Substitutions in a helical minibinder against a DUF5615 family protein

The target is a DUF5615 family PIN-like protein from Herpetosiphon, or possibly one domain of it. The site lies mostly near its C-terminus, where acidic and hydrophobic side chains mingle across helix, loop and strand. All structures and binding outcomes here come from computation, not experiment.

Target sequence: MKVRYLFDEHVSLRLKEALLRHNRSIEILGVGDHHELVFGSSDREILTFSEQQQYIFVTQDYNTMFTHITEHIAAGFQHCGGLVIRPLTPIGILAAALYEIWYCTDLEDWNSVIEWIPL

Starting binder, 73 residues: DFEELADILEDEVDRVIRRNRGRVSRTSARIARRLARKARRLVDSASDSGDDLRRREISSRFRLGFKFLRRLV

Modelled complex:
């Protein structure tokens, strides 16, 4: 299945726009863009949604997200994957990394993987 | 054996990039090399009695690296 991105509410709209400039077909959902995932949703709700709806979540908060993912997997659930934005990275660099991931990999390859971008 | 997989992935990344100069972008080559290095670092940092979560993460990183490499060309 093609990679689909779920952007945390703190991830810049400019990053979404920059990624779509690489390819308009890339599916990107922001927290708050879907009726089941409103602003202020807990990290557990975001993980559940991303597993059920098959998204890789993209965030700036590694420590909080890593903790919730670890608990989620220990409870016997799986997640599709997580990407953590390195601080102070130019948007063009982030967009290029997300584009290469979308182009070269499938969603299933990211199961149980949390990784920083750029890679 | 994870150490053997790390050797294989590193060698295959180098071989594919070398043999496909001009068809592989600089960005894609950098990503492929970083995926191999990350898998190696996780293997090197794993305890001998590593839990199932750690083993699943390491296996996923090899799957990811080999998939990326196959689609790079």
């Amino acid at each position: 299945m093609k990679v689909r991105y779920l952007f945390d509410e703190h991830v810049s709209l400019r990053l979404k726009e920059a990624l779509l400039r690489h390819n308009r077909s890339i599916e990107i959902l922001g927290v708050g863009d879907h009726h089941e995932l409103v602003f202020g949703s807990s990290d557990r709700e975001i993980l559940t949604f991303s597993e059920q709806q098959q998204y890789i979540f993209v965030t700036q908060d590694y420590n909080t997200m890593f903790t919730h993912i670890t608990e989620h997997i220990a409870a016997g659930f799986q997640h599709c994957g997580g990407l953590v934005i390195r601080p102070l990275t130019p948007i063009g660099i982030l967009a290029a990394a997300l584009y290469e991931i979308w182009y070269c990999t499938d969603l299933e390859d990211w199961n149980s993987v949390i990784e920083w971008i750029p890679l | 054996d994870f150490e053997e997989l790390a050797d294989i992935l590193e060698d295959e990344v180098d071989r594919v990039i070398r043999r496909n100069r001009g068809r592989v972008s600089r960005t894609s080559a950098r990503i492929a090399r970083r995926l191999a290095r990350k898998a190696r670092r996780l293997v090197d940092s794993a305890s001998d009695s590593g839990d199932d979560l750690r083993r699943r993460e390491i296996s996923s990183r090899f799957r990811l690296g080999f998939k990326f490499l196959r689609r790079l060309v």

The binder's helix 2 initially faces target E100, E115 and L119, while helix 3 runs along the target from C104 to E115. Each variant is made from and compared with the template, the best design so far. Substitutions always refer to the binder.

I31->M/K67->L is predicted to weaken binding to the target. In the template, I31 of helix 2 rests against target E100 and L119, and K67 of helix 3 forms salt bridges with target D106 and D109. Leucine cannot pair with these acids, a plausible cost, but the variant has no reliable modelled pose in which to check either change.

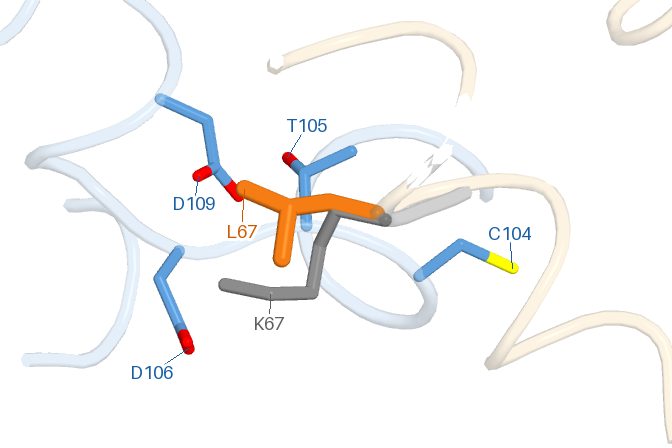
K67->L, overlaid on the template's pose near target D106 and D109, with the old side chain gray, the new one orange and target residues blue. Here and below, any dashes link polar atoms that lie close in one sampled model; the text goes by what most predictions agree on, which may be fewer bonds.

For the R56->Y/R61->N variant, binding probably deteriorates. Both positions are in helix 3. R56 only grazes the target, whereas R61 pairs with target E115 and hydrogen bonds to the I114 backbone. Asparagine may be too short to replace it, although the complex is too uncertain to inspect.

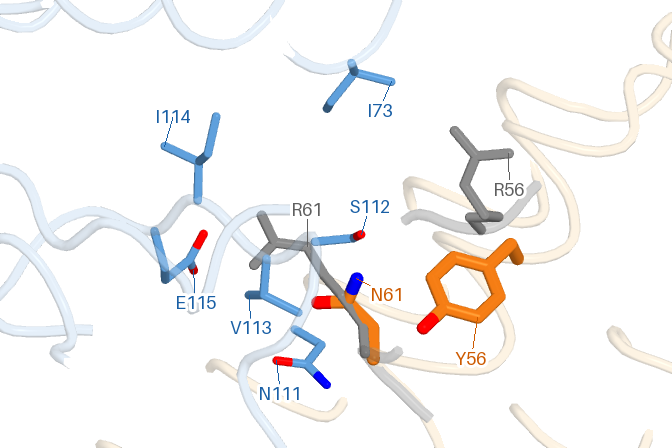
R56->Y and R61->N with target I73, S112, I114 and E115.

The predicted consequence of A39->L/E57->I is weakened binding. A39 in helix 2 has no lasting contact with the target, and E57 in helix 3 merely brushes target S112. No dependable pose emerges, and such marginal contacts do not explain the loss.

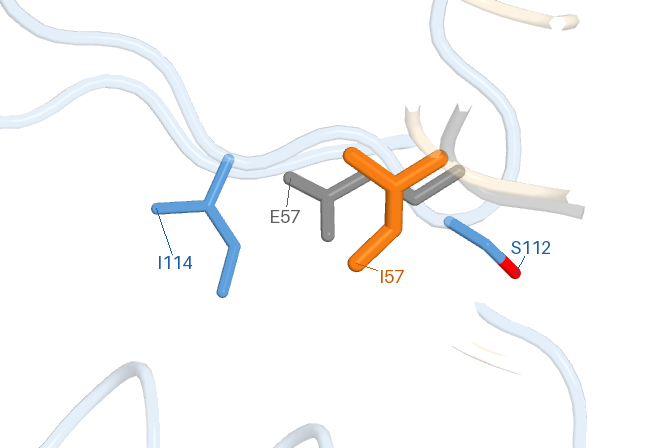
E57->I near target S112 and I114.

K38->L/R71->Q weakens predicted binding. K38 in helix 2 forms a salt bridge with target E115, and R71 in helix 3 forms one with D106 while leaning on C104. The variant cannot be placed with confidence; removing positive charges that face an acidic surface is a reasonable suspect.

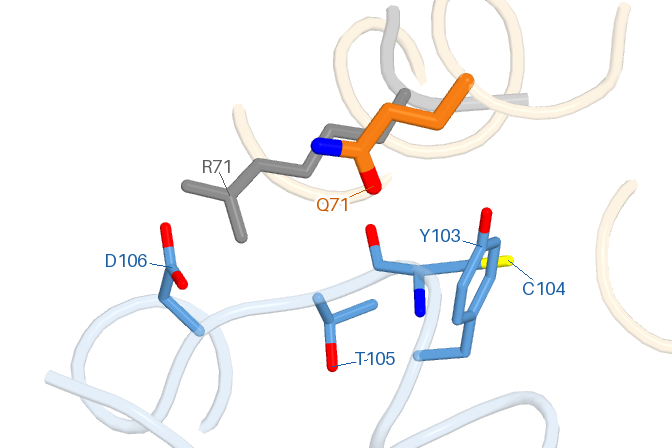
R71->Q near target C104 and D106.

With E57->Q/R63->M, binding probably deteriorates. These helix 3 residues lie at the interface's edge, E57 by target S112 and R63 by E108 and D109. Methionine gives up a charge that complements those acids, but without a trustworthy pose the cause stays open.

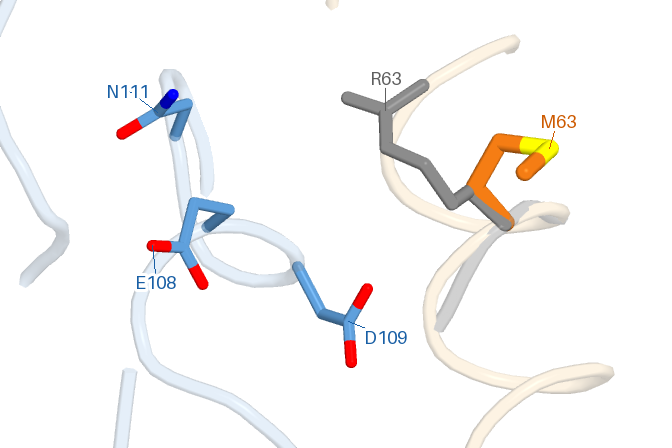
R63->M, overlaid on the template's pose near target E108 and D109.

The expected consequence of T27->W/R61->Y is greatly strengthened binding. Y61 trades arginine's salt bridge and backbone hydrogen bond for packing against target V113 and E115 and a hydrogen bond to E115. A ring with a hydroxyl plausibly suits this partly greasy, partly charged strand. In helix 2, T27 skims target E100, and W27 makes no persistent contact in this model. Binder F68 gains contact with target I101 and L119, while binder S28 and I31 release E100. Neither substitution can be credited alone, and both enter the template.

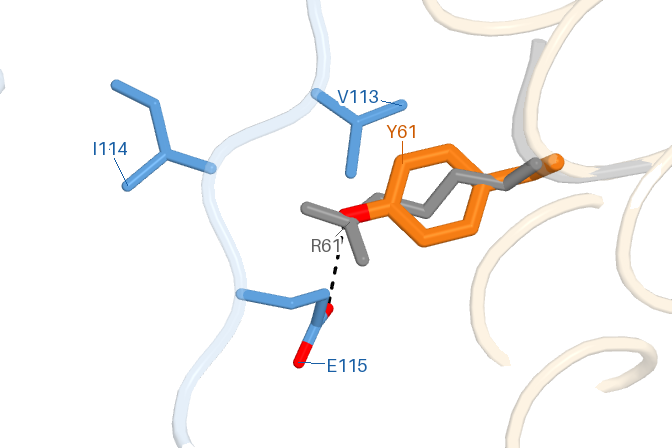
R61->Y beside target V113, I114 and E115.

R34->M/S60->H is predicted to weaken binding sharply. R34 in helix 2 sits near the like-charged target R86, but it also lies against L119 and hydrogen bonds to its backbone. S60 in helix 3 hydrogen bonds to the target N111 backbone. Methionine has no comparable polar group and histidine may crowd the loop, though no credible pose is available to show either effect.

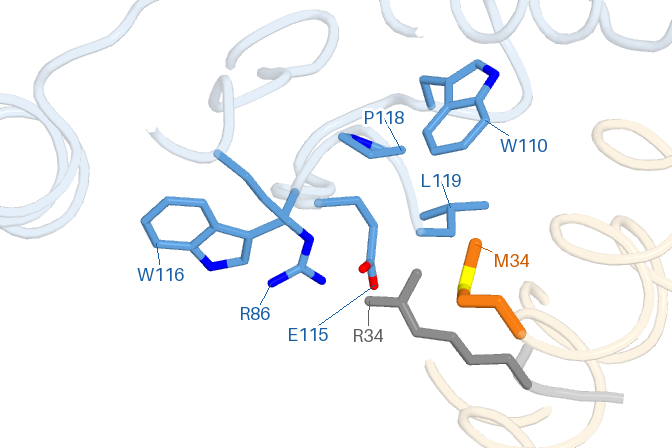
R34->M near target R86, E115 and L119.

For the R34->Y variant, binding probably improves. The tyrosine lies against target E115 and hydrogen bonds to it, while binder R30 takes over the bond to the L119 backbone and binder R63 settles against D109. This lone substitution likely helps by removing the repulsion from target R86 while retaining a hydrogen-bonding side chain. Y34 is carried forward.

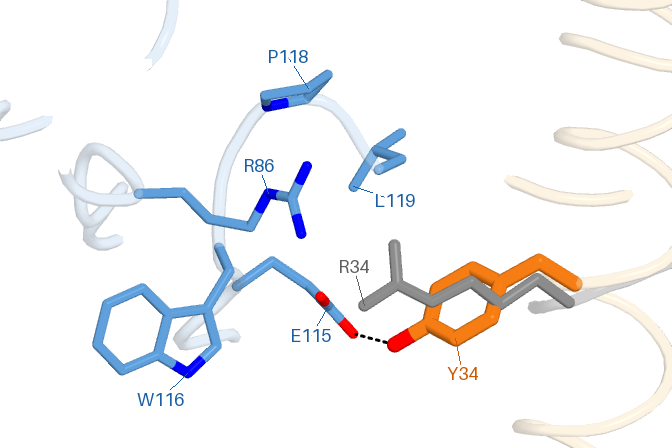
R34->Y among target R86, E115 and L119.

The computed consequence of I31->M/R63->M is weakened binding. M31 reaches beyond target L119 to A97 and E100, and binder W27 gains contact with I93 and A96. However, M63 largely withdraws from target D109, and binder F68 loses L119. These losses may outweigh the gains: added contacts do not guarantee a better design.

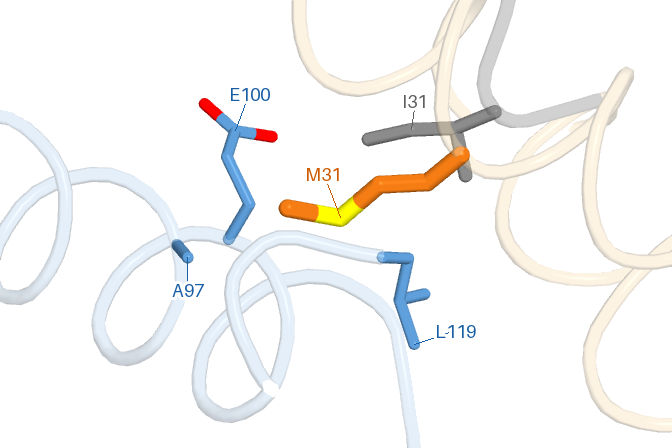
I31->M near target A97, E100 and L119.

E57->I/L64->I strengthens predicted binding. I57, like the glutamate before it, scarcely reaches target S112, but it removes a negative charge near an acidic surface. In helix 3, I64 keeps leucine's contacts with target D109 and W110 and gives up T105. Binder W27 now meets target A96 and binder R71 hydrogen bonds to Y103, while S60 loses its bond to N111. E57->I also appeared in a losing pair, so its partner or the altered template may matter. Both isoleucines are kept.

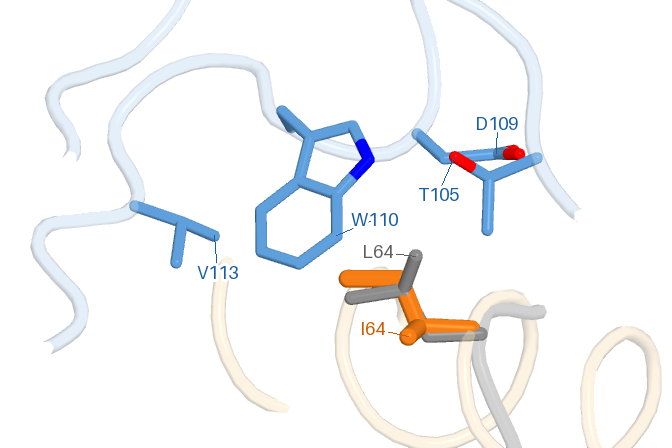
L64->I beside target T105, D109 and W110.

With R56->A/Y61->E, binding probably deteriorates a great deal. Shortening R56 removes only a glancing contact with target Q78. E61, however, replaces the ring's packing and hydrogen bond with a negative charge beside target E115. Binder Y34 also loses E115, and S60 its bond to the D109 backbone, although K38 regains its salt bridge. Repulsion at position 61 is the likeliest cause.

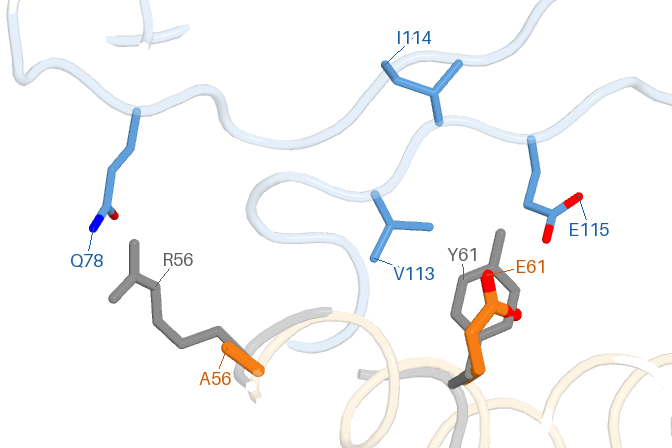
R56->A and Y61->E with target Q78, V113 and E115.

The predicted consequence of K38->A/I64->V is greatly weakened binding. K38 only brushes target E115 in this template, while I64 fits against D109 and W110. Both side chains shrink, and no reliable pose results. Valine may underfill its space, but the loss of lysine could matter too.

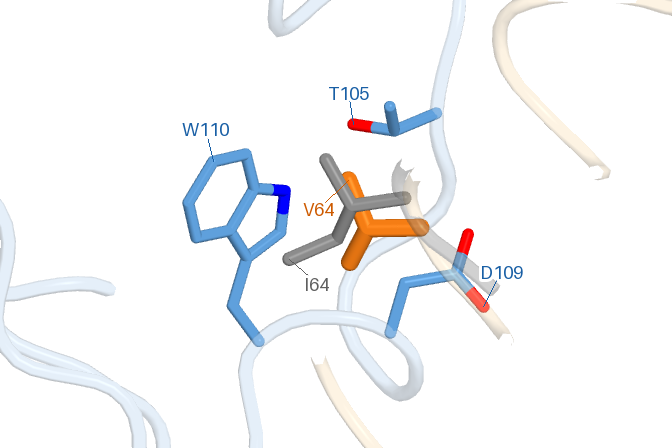
I64->V near target T105, D109 and W110.

I8->Y/S60->N is expected to strengthen binding. Position 8, in helix 1, stays clear of the target with either side chain. S60 hydrogen bonds to the target D109 backbone; the longer N60 rests against D109 and bonds to the N111 backbone instead. Binder R71 loses its bond to target Y103. An amide seems well suited to this loop, although an indirect effect of Y8 cannot be excluded. Both substitutions join the template.

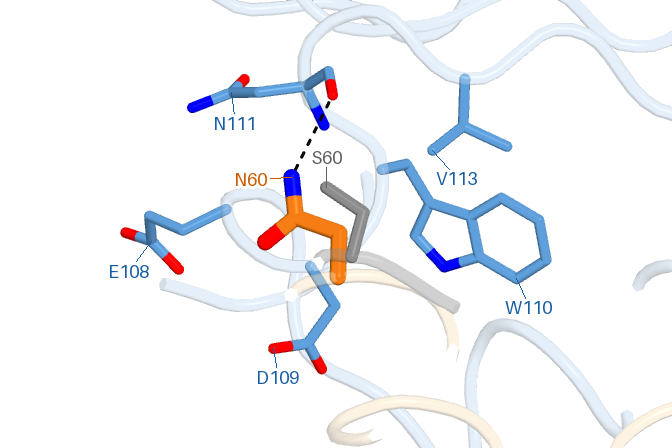
S60->N beside target D109 and N111.

For the K67->F variant, binding probably deteriorates severely. K67 lays its chain along target T105 and D109 and pairs its charge with D106 and D109. Phenylalanine offers those acids no partner, and the modelled pose becomes unreliable. Here the loss can be assigned to position 67 alone.

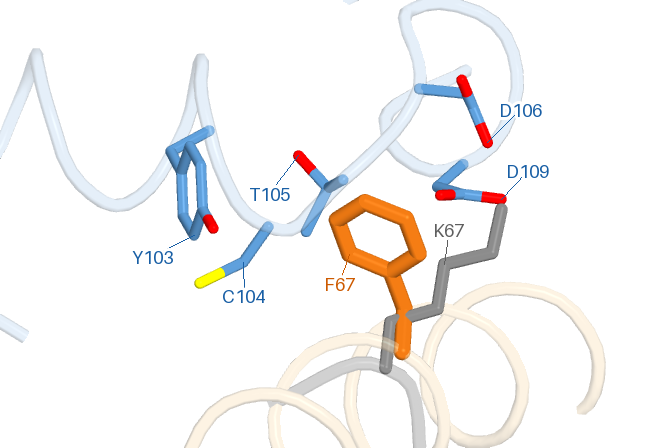
K67->F, overlaid on the template's pose near target T105, D106 and D109.

The computed consequence of K38->Y is much weaker binding. Lysine and tyrosine both make only fleeting contact with target E115, and binder R71 even gains a salt bridge with E100. The contacts do not explain the result; lysine may contribute longer-range attraction to the acidic surface.

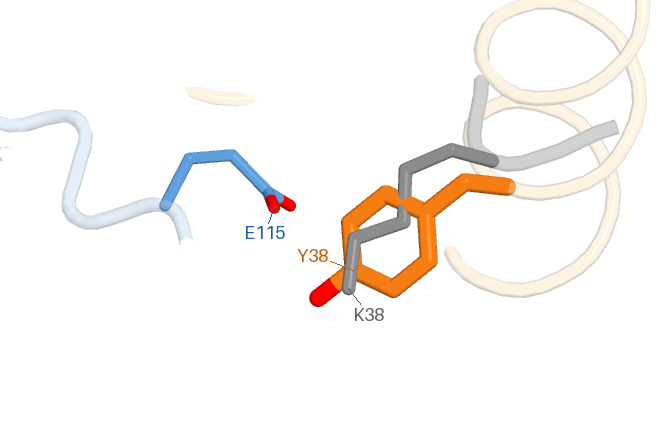
K38->Y near target E115.

I31->Y/I64->V greatly weakens predicted binding. Y31 extends from target L119 to A97 and E100, while V64 retains D109 and W110 and adds T105. Binder K38 and R71 gain salt bridges with target E115 and E100, respectively, but W27 loses A97 and F68 loses L119. F68 also lost L119 in the modelled M31 complex, suggesting that a larger residue at 31 displaces its neighbours. Valine may share the blame.

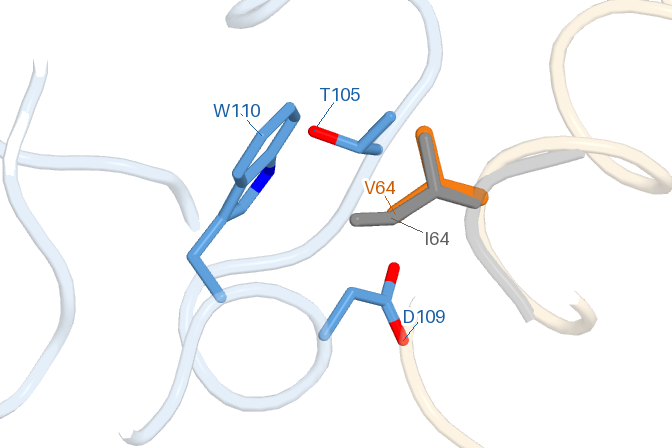
I64->V beside target T105, D109 and W110.

With L53->R/K67->Y, binding probably deteriorates markedly. L53 in helix 3 only skirts target I73 and S112, whereas K67 holds the salt bridges to D106 and D109. No convincing pose is found. As with leucine and phenylalanine, the missing charge at 67 offers an explanation, and an arginine at 53 does not compensate.

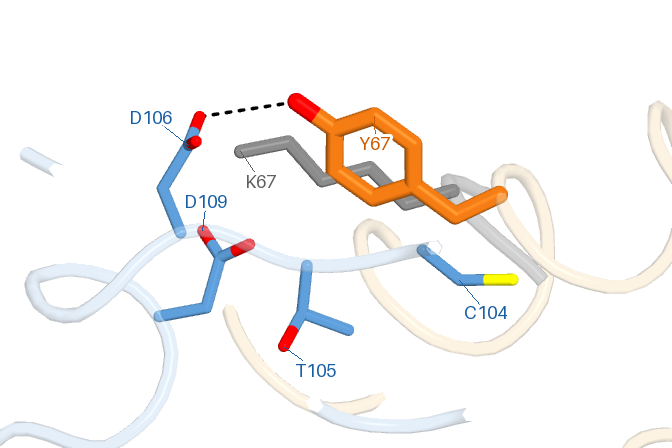
K67->Y near target T105, D106 and D109.

The expected consequence of K38->N/R63->Y is greatly weakened binding. N38 gains a hydrogen bond to target E115, but Y63 hardly reaches D109, with which R63 forms a salt bridge. A new neutral hydrogen bond apparently cannot make up for the loss of positive charge at both positions.

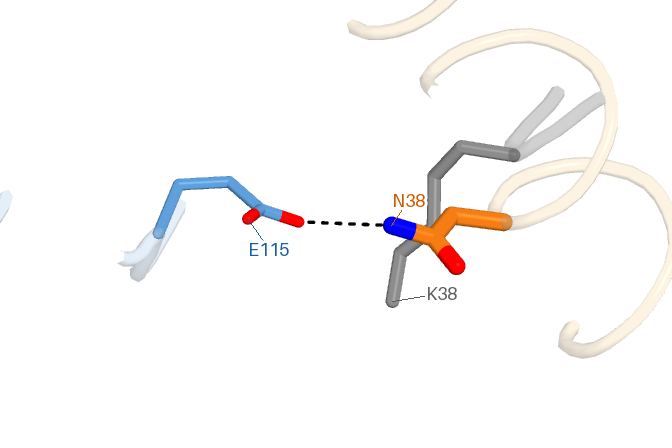
K38->N near target E115.

The best design overall is therefore the variant that introduced Y8 and N60. It carries I8->Y/T27->W/R34->Y/E57->I/S60->N/R61->Y/L64->I, has a confidently modelled interface, and is predicted to bind far better than the starting binder.

Final binder: DFEELADYLEDEVDRVIRRNRGRVSRWSARIARYLARKARRLVDSASDSGDDLRRRIISNYFRIGFKFLRRLV

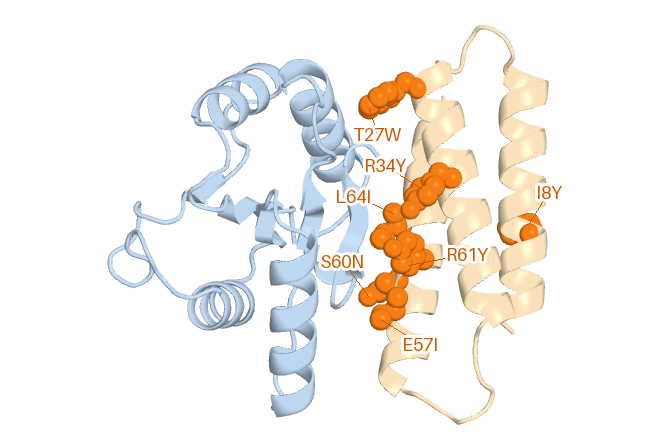
The final complex, with the target pale blue, the binder pale orange and side chains that differ from the start as orange spheres.

The predictions favor a binder that matches each part of this mixed surface. Against the target's helix and C-terminus, they favor large aromatic residues. In the final model, binder W27 covers target I93, A97, E100 and P118 and hydrogen bonds to E100, while F68 spans E100, I101, C104, T105 and L119. Beside them, a compact I31 contacts L119, and R30 bonds to its backbone. Around target E115, tyrosines at binder positions 34 and 61 combine packing with hydrogen bonds.

Along the target's acidic loop, the predictions favor positive charge: binder K67 for D106 and D109, and R63 for D109. Isoleucine at 64 fits against target W110, and asparagine at 60 reaches the N111 backbone. K38 is worth retaining despite its faint contact. The changes to avoid are an uncharged residue at 67 or 38 and, on the less certain evidence of paired substitutions, an acid at 61, a neutral residue at 63, a larger side chain at 31 or valine at 64.